The surface this binder covers on BrxF, a P-loop-containing protein of the BREX-3 system in Bacillota, runs from an exposed helix across an acidic patch to a strand edge and its neighboring loops. The binder is an 84-residue miniprotein that meets it with three strands and a helix.

Target sequence: MGKTIEYGNLIRHKNAISQLIIYWTRTENLPLRPVSISKILSEELQRISPRSRTMRLATCFQTVLAQYPDSVVIKDIDVMFNPAYQVDVLKILTEARKSKPYSVIWPGRYENGTLYYSEQGYQDYKAYEVKNYDITCVI

Starting binder: MVKKIIIKLKRIGEYIPIAVVVTAKNEYGEFTQTITLYVKPSDDKEEILKDIVDRVKDRLDVNGLKQVSKEELRELILKAKVKR

In silico complex, binder last:
Amino acid sequence: MGKTIEYGNLIRHKNAISQLIIYWTRTENLPLRPVSISKILSEELQRISPRSRTMRLATCFQTVLAQYPDSVVIKDIDVMFNPAYQVDVLKILTEARKSKPYSVIWPGRYENGTLYYSEQGYQDYKAYEVKNYDITCVI
Amino acid sequence: MVKKIIIKLKRIGEYIPIAVVVTAKNEYGEFTQTITLYVKPSDDKEEILKDIVDRVKDRLDVNGLKQVSKEELRELILKAKVKR
Repeated sequence: MGKTIEYGNLIRHKNAISQLIIYWTRTENLPLRPVSISKILSEELQRISPRSRTMRLATCFQTVLAQYPDSVVIKDIDVMFNPAYQVDVLKILTEARKSKPYSVIWPGRYENGTLYYSEQGYQDYKAYEVKNYDITCVI
Repeated sequence: MVKKIIIKLKRIGEYIPIAVVVTAKNEYGEFTQTITLYVKPSDDKEEILKDIVDRVKDRLDVNGLKQVSKEELRELILKAKVKR
């Protein structure tokens, strides 16, 4: 299911990877040209009543992705982690990968097989075990 | 209305994780949400600040606080308590 790959091996095999590729460090000198979707995703969600956002977040995200070329690398998905949405963000990301060959920069950290958003004790804290998702996490 | 912004700094290896914790109130009540960035000491501090302001603005807008301007947010972030 989910796995990790070192960046050096990714470069040689990237075109063969069918899983969603997740990068977790944005400050390394990677040859990435990411697009921030924070503003456009926020604007799309604002068109949806707050009560409907849990149910419509996945479709909203896919609508935003459709505006970019295939193989886009996106960043700044923090808006999706609103605890009021009661969603599995990583599942939304992997479902979108089935129809759009994109990659994402994780707005958090990776440690010992787990992707984290926010910090323990905050309302929007999340932890996702990589092995449970259809993803390839670059380490 | 934005009630509080706290900036938390940790060091993990060569990166400095920045957690910007925003507590605000809208018509549905009070909420606390975070923005996390990973930076290096060599990164341009003004670009980091602009990124924080932009991303916080986007979260506030979706939470019904569109009247809070980027200029106002920049001032609030600059005054934020920094914790380790």

All structures and binding effects here are computed, not measured, and may be mistaken. Each mutant alters the working design, meaning the best binder so far, so mutated residues always belong to the binder.

Q: Thr36 grazes target Asp78 and Pro107, while Val62 rests on target Leu45 and Gln46 and makes a backbone hydrogen bond to Arg53. What is the net effect of Thr36→Asp/Val62→Ser?

A: A large predicted loss in binding. No reliable pose emerges. Serine may give up useful nonpolar packing, and aspartate may repel target Asp78, but the two effects can't be separated.

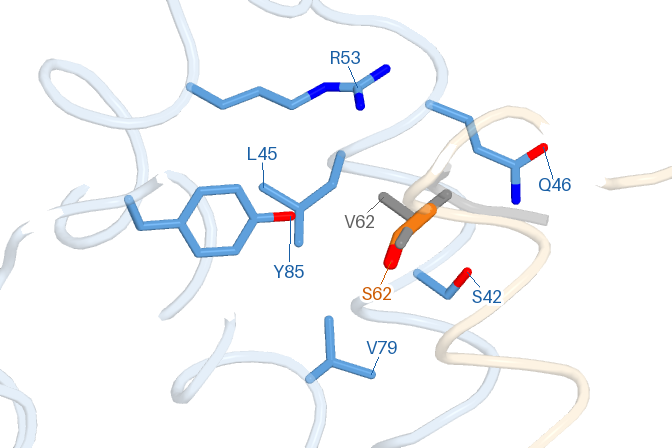
Val62→Ser near target Leu45, Gln46 and Arg53, with the old side chain gray, the new one orange and target residues blue. These views use one predicted model apiece and draw its polar contacts as dashes; a bond that most other predictions lack is treated as absent in the text.

Q: Asp58 sits against the target helix, hydrogen bonding with Ser38, Lys39 and Ser42. Does Asp58→Glu gain or lose affinity?

A: Neither; predicted affinity is about the same. Glutamate keeps target Ser38 and Lys39 in reach but lets go of Ser42, suggesting room for a longer acid. The working design keeps aspartate.

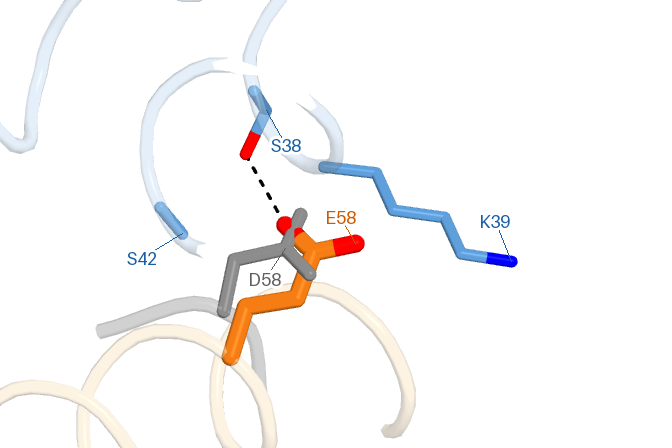
Asp58→Glu beside target Ser38, Lys39 and Ser42.

Q: Arg55 forms salt bridges with target Asp76 and Asp78. Where does Arg55→Asp land relative to the working design?

A: Far below it in the prediction. The model finds no convincing placement, probably because a negative charge now faces two target acids where a positive one used to be.

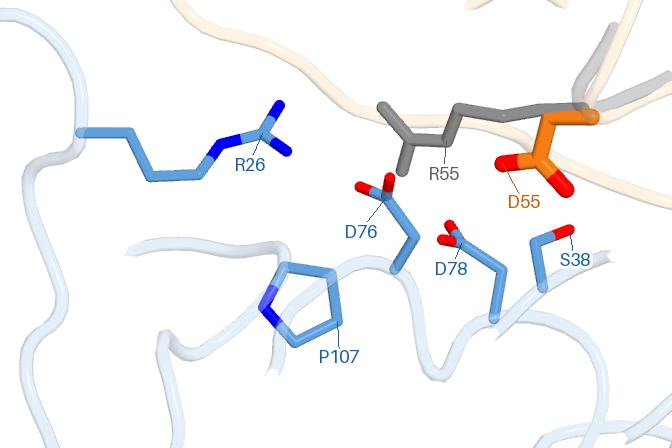
Arg55→Asp, overlaid on the earlier pose, near target Asp76 and Asp78.

Q: Lys8 leans on and hydrogen bonds to target Tyr122, and Arg55 pairs with the acidic patch. Is Lys8→Met/Arg55→Gln a tighter or looser binder?

A: Much looser, as modelled. Met8 hardly reaches target Tyr122. Gln55 hydrogen bonds to target Asp76 but cannot form salt bridges. Charge likely matters here, though either mutation could contribute.

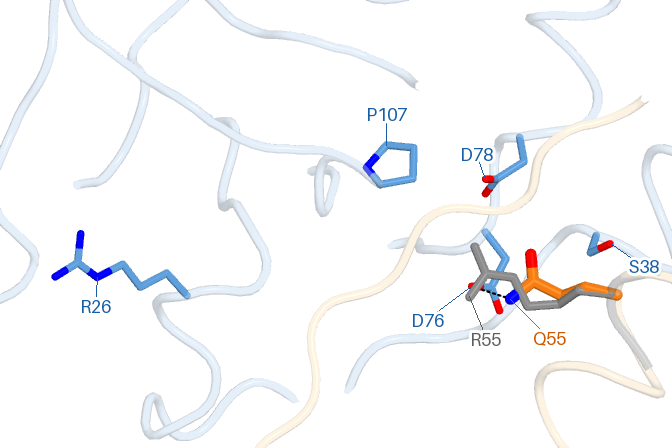
Arg55→Gln near target Ser38, Asp76 and Asp78.

Q: Arg55 bridges the target's acids, Val62 lies on its Leu45 and Gln46, and Lys66 brushes that same glutamine. Does Arg55→Tyr/Val62→Met/Lys66→Gln bind more or less avidly?

A: Far less avidly, by prediction. There is no dependable pose to inspect. Losing the arginine's charge is again a plausible cause, although the bulkier Met62 could also be involved.

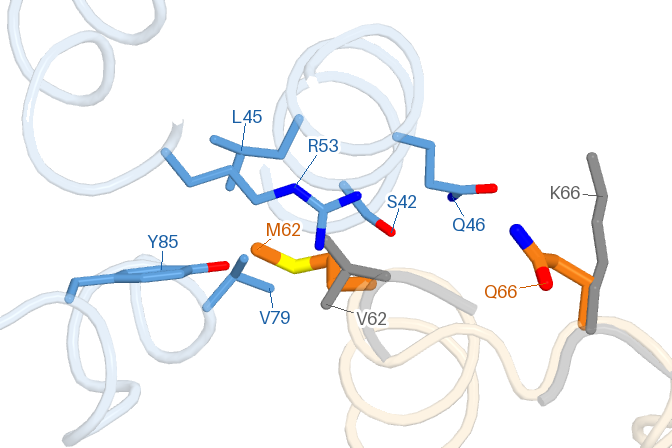
Val62→Met/Lys66→Gln, overlaid on the earlier pose, near target Leu45, Gln46 and Arg53.

Q: Ile12 and Gln33 lightly touch target Arg109 and Asp124, respectively. Thr34, on the third strand, hydrogen bonds to target Tyr117, Ser118 and Asp124. What does Ile12→Leu/Gln33→His/Thr34→Asp do to binding overall?

A: It brings a large computed loss. The binder has no clear placement. Asp34 is a natural suspect, since it puts a carboxylate where a hydroxyl served target Asp124, but it isn't tested alone.

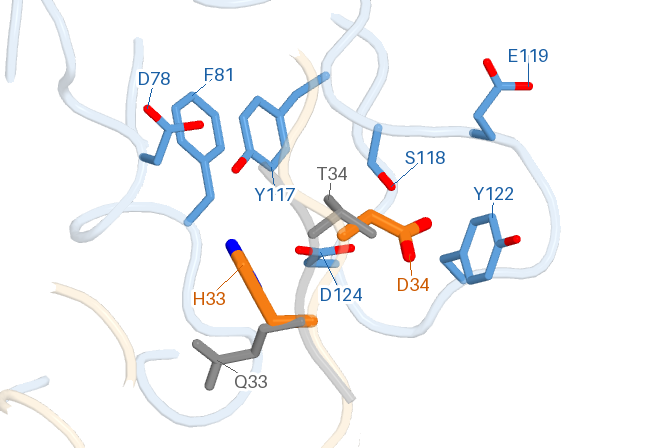
Gln33→His/Thr34→Asp, overlaid on the earlier pose, near target Tyr117, Ser118 and Asp124.

Q: In the binder's loops, Tyr28 rests on target Pro50 and Lys66 skims target Gln46. Does Tyr28→Ile/Lys66→Glu gain or lose affinity?

A: It loses predicted affinity. Neither new residue holds a lasting contact, which suggests that even these outlying loops help secure the binder.

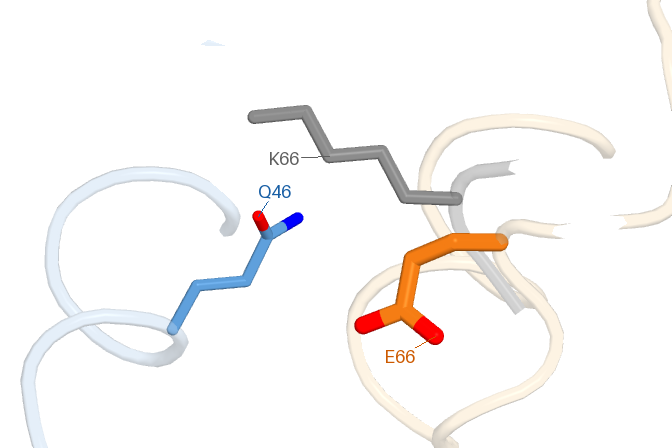
Lys66→Glu beside target Gln46.

Q: Binder Tyr38 lies over target Gly108 and Arg109, hydrogen bonding to the latter's backbone, while Asp58 grips the target helix. Where does Tyr38→Phe/Asp58→Tyr land?

A: Below the working design, as computed. The pose shifts, and Phe38 only grazes target Trp106 and Gly108. Tyr58 touches target Ser38 and Lys39 without aspartate's hydrogen bonds, so a large ring may fit that polar spot poorly.

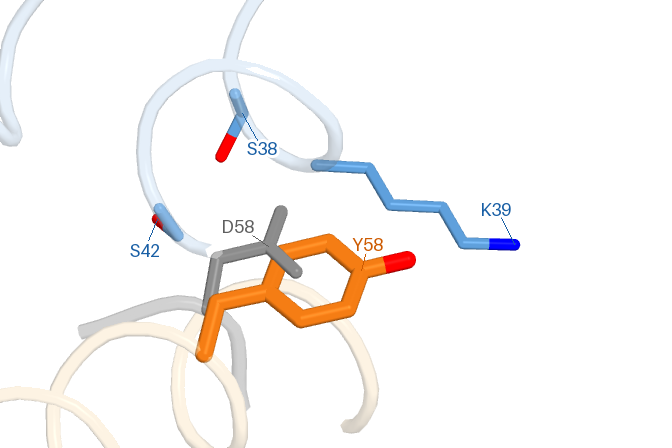
Asp58→Tyr beside target Ser38, Lys39 and Ser42.

Q: Leu37, on the third strand, has no steady partner. Helix residue Arg59 contacts target Asp78, Val79 and Tyr117 and forms a salt bridge with Asp124. Is Leu37→Arg/Arg59→Asn tighter or looser?

A: Tighter in the prediction, and it becomes the working design. Arg37 pairs with target Asp76 and Asp78, while Asn59 keeps only the contact with Val79. Binder Arg55 trades its bridge to target Asp78 for a hydrogen bond to Ser38. Positive charge may be better placed at 37, though neither mutation is isolated.

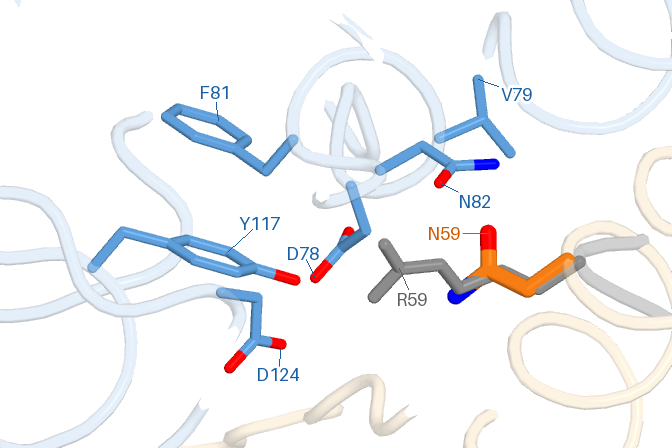
Arg59→Asn among target Asp78, Val79, Tyr117 and Asp124.

Q: Glu30 brushes target Gln123, Gln33 now rests on target Asn82 and Pro83, and Asp51 sits near the like charge of target Asp76. Does Glu30→Lys/Gln33→Leu/Asp51→Glu bind more or less avidly?

A: About equally avidly, as modelled, so it isn't kept. Lys30 and Leu33 make only glancing contacts, and Glu51 still faces an acid. Binder Arg37 loses its salt bridges while Arg55 regains target Asp78, perhaps compensating.

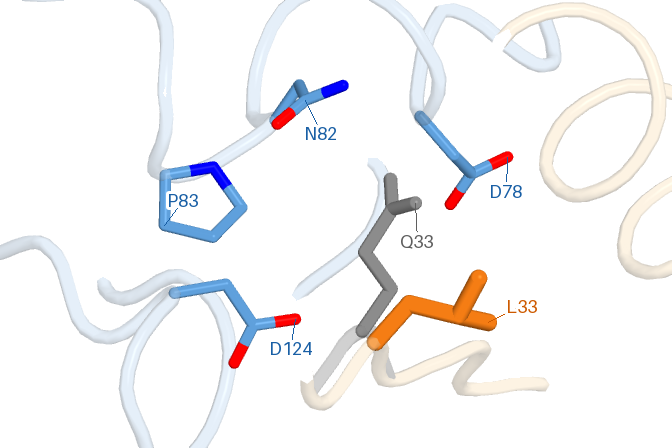
Gln33→Leu near target Asn82, Pro83 and Asp124.

Q: Glu14 and Phe31 just reach target Arg26 and Gln123, respectively, and binder Tyr38 covers target Gly108 and Arg109. What is the net effect of Glu14→His/Phe31→Leu/Tyr38→Phe?

A: A predicted gain in binding, and all three carry forward. His14 has no stable contact, Leu31 skims the target around Pro83, and Phe38 adds packing against target Trp24. Tyr38 had already lost its hydrogen bond, so a plain ring may suit this site. Phe38 also appeared in the setback with Tyr58, so its company seems to matter.

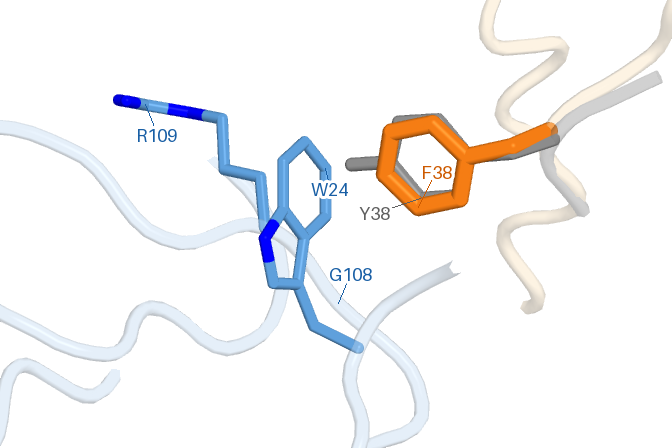
Tyr38→Phe beside target Trp24, Gly108 and Arg109.

Q: Ala19 is in faint contact with target Glu119, and Thr32 makes a backbone hydrogen bond to target Gln123. Does Ala19→His/Thr32→Lys gain or lose affinity?

A: It is predicted to lose a great deal. His19 hydrogen bonds to target Glu119, but binder Lys8 loses a salt bridge to that residue, and Lys32 touches target Gln123 without the backbone bond. The larger side chains may disturb how the sheet sits.

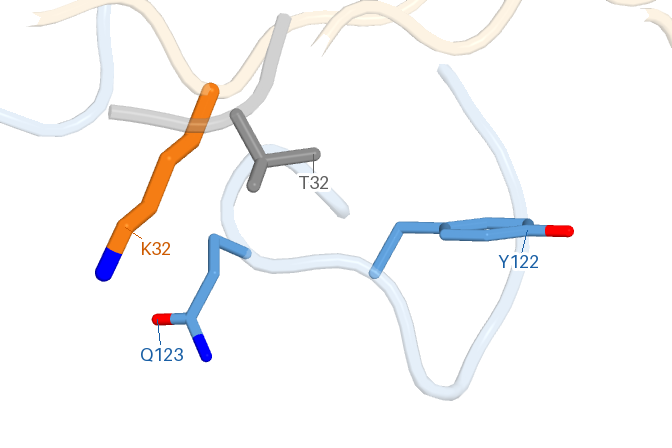
Thr32→Lys beside target Tyr122 and Gln123.

Q: Pro17, in the second strand, makes no consistent target contact. Where does Pro17→Met land?

A: Above the working design in the prediction, and it takes over that role. Met17 only grazes target Arg109 and Glu119, while binder Phe38 gains contact with target Thr25. These small changes explain little; removing proline, which lacks a backbone amide hydrogen, may let the strand form more regularly.

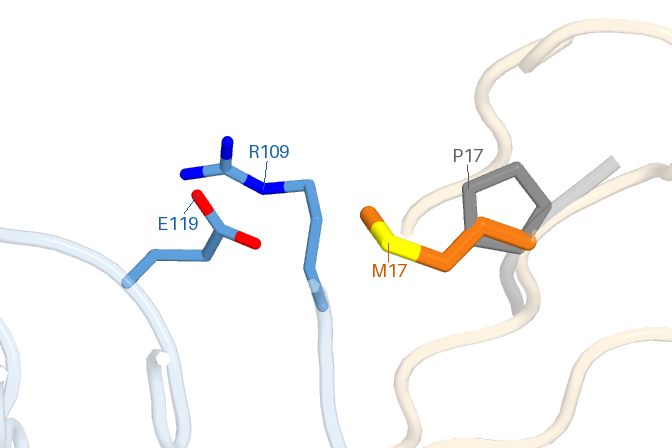
Pro17→Met near target Arg109 and Glu119.

Q: Thr32 holds target Gln123 through its backbone. Is Thr32→Ser a tighter or looser binder?

A: Neither; computed affinity roughly matches, and threonine stays. Serine preserves the backbone bond, so threonine's methyl group seems dispensable.

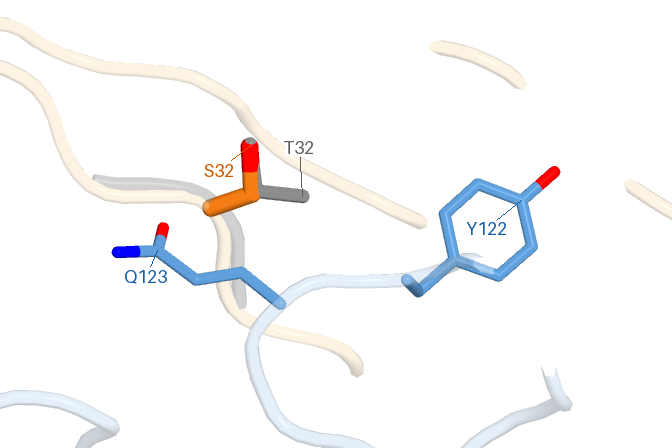
Thr32→Ser beside target Tyr122 and Gln123.

Q: Starting from that same backbone bond to target Gln123, does Thr32→Asn bind more or less avidly?

A: About equally avidly, by prediction, so it isn't adopted. Asparagine retains the bond, packs against target Tyr122 and Gln123, and adds hydrogen bonds to Gln123 and Asp124. The new bonds may merely repay the cost of stripping water from polar groups.

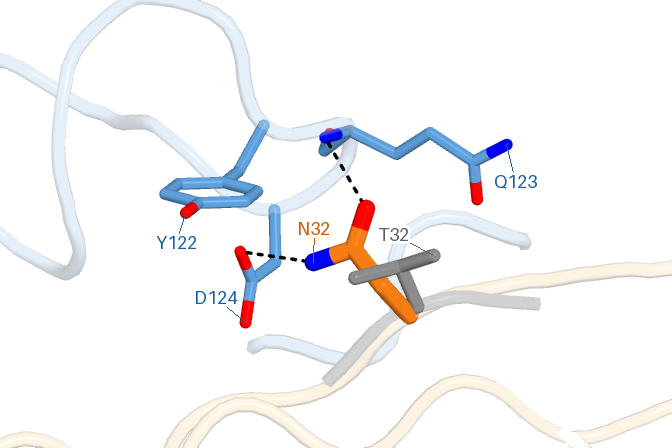
Thr32→Asn beside target Tyr122, Gln123 and Asp124.

Q: Gln33 lies on target Asn82 and Pro83, Phe38 on target Trp24, Thr25, Gly108 and Arg109, and Arg55 on target Ser38 and Asp76. What is the net effect of Gln33→His/Phe38→Met/Arg55→Glu?

A: A net loss in modelled binding. His33 adds a hydrogen bond to the backbone of target Asp78, but Met38 retains only Trp24, and Glu55 faces the target's Asp76 and Asp78. Repulsion and reduced packing probably outweigh the additions.

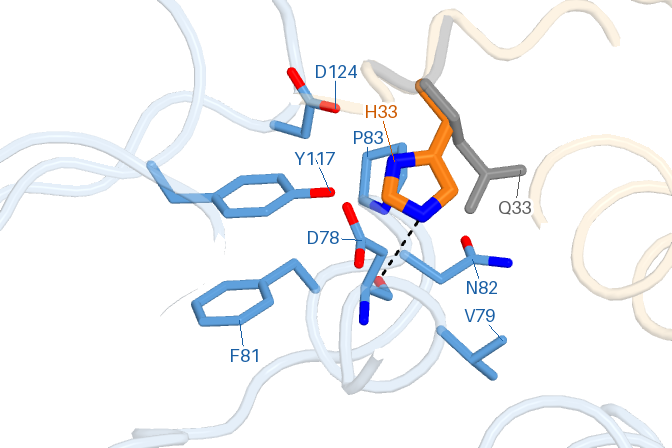
Gln33→His among target Asp78, Phe81, Asn82 and Pro83.

Q: Lys66 now hydrogen bonds to target Gln46. Does Lys66→Tyr gain or lose affinity?

A: Neither; expected affinity is conserved, and lysine stays. Tyrosine merely brushes target Gln46, implying that this hydrogen bond is worth little.

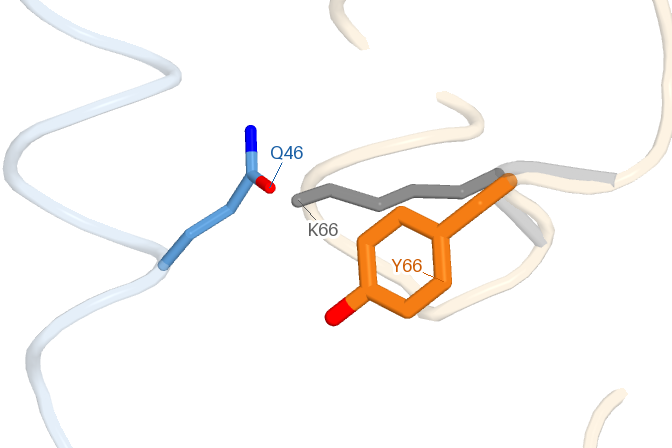
Lys66→Tyr beside target Gln46.

Q: Helix residue Asp61 lightly touches target Ser42 and Gln46, and Lys66 bonds to the latter. Where does Asp61→Ala/Lys66→Pro land?

A: Below the working design, as predicted. Ala61 keeps the faint contacts, Pro66 has no steady ones, and binder Arg37 loses its bridge to target Asp76. Since tyrosine is tolerated at 66, proline's rigidity or the loss of Asp61 seems a likelier cause than the missing lysine bond.

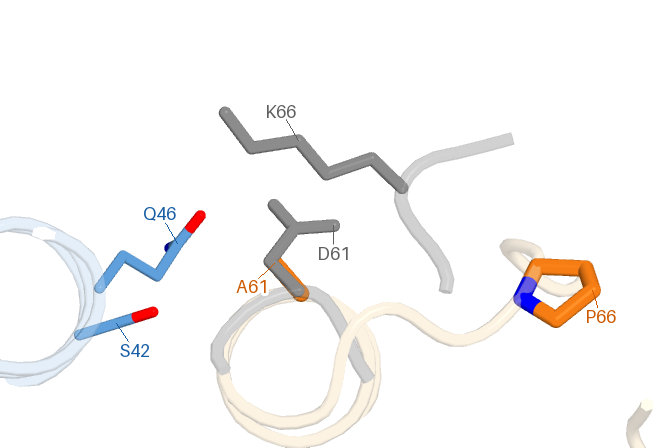
Asp61→Ala/Lys66→Pro near target Ser42 and Gln46.

Q: Val21, in the second strand, presses on target Tyr122, and Gln33 on target Asn82 and Pro83. Is Val21→Pro/Gln33→Phe tighter or looser?

A: Far looser in the model. The binder adopts a different pose, with Pro21 off the target and Phe33 against target Asp78 and Val79. Proline may disrupt the strand, though the new ring could also drive the move.

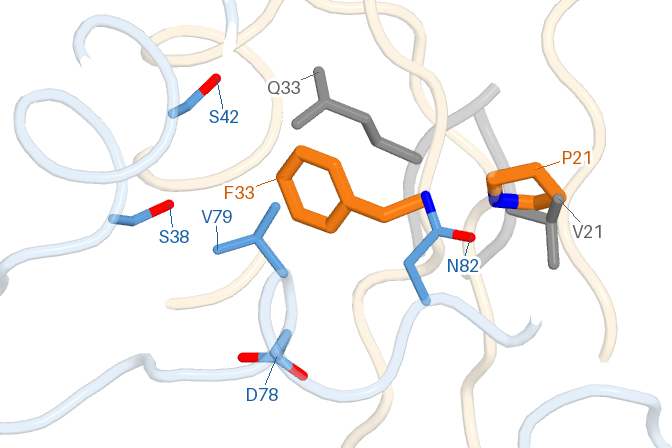
Val21→Pro/Gln33→Phe, with the old binder overlaid on the new pose, near target Asp78, Val79 and Asn82.

The best design overall carries Glu14→His/Pro17→Met/Phe31→Leu/Leu37→Arg/Tyr38→Phe/Arg59→Asn. It is predicted to bind far better than the starting binder, with a confidently modelled interface.

Final sequence: MVKKIIIKLKRIGHYIMIAVVVTAKNEYGELTQTITRFVKPSDDKEEILKDIVDRVKDNLDVNGLKQVSKEELRELILKAKVKR

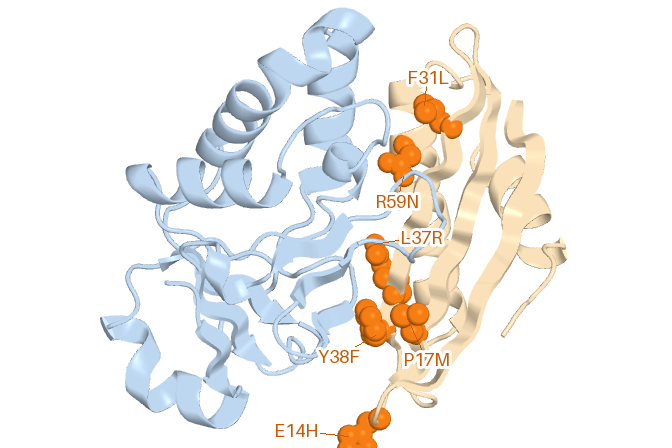
The final complex, with the target pale blue, the binder pale orange and side chains that differ from the start as orange spheres.

So what does BrxF want? The predictions favor positive charge facing its Asp76 and Asp78, supplied by binder Arg55 and by Arg37, which arrives together with Asn59. Every mutant that replaces Arg55 fares worse. They also favor a third strand that hydrogen bonds to the target, with Thr34 meeting target Tyr117, Ser118 and Asp124, and a small polar residue at 32 keeping the backbone bond to target Gln123.

Around that core, the favored binder places a phenyl ring at 38 against target Trp24, Gly108 and Arg109, and an acid at 58 against target Ser38 and Lys39. Its Val21, Tyr28 and Val62 pack against target Tyr122, Pro50 and Leu45, respectively, and methionine does better than proline at 17.

The predictions argue against acids at binder positions 34, 36 and 55, a bulky ring at 58, His19 combined with Lys32, and proline at 21 or 66. Of these, only the acid at 55 is tested alone, so the rest are softer warnings.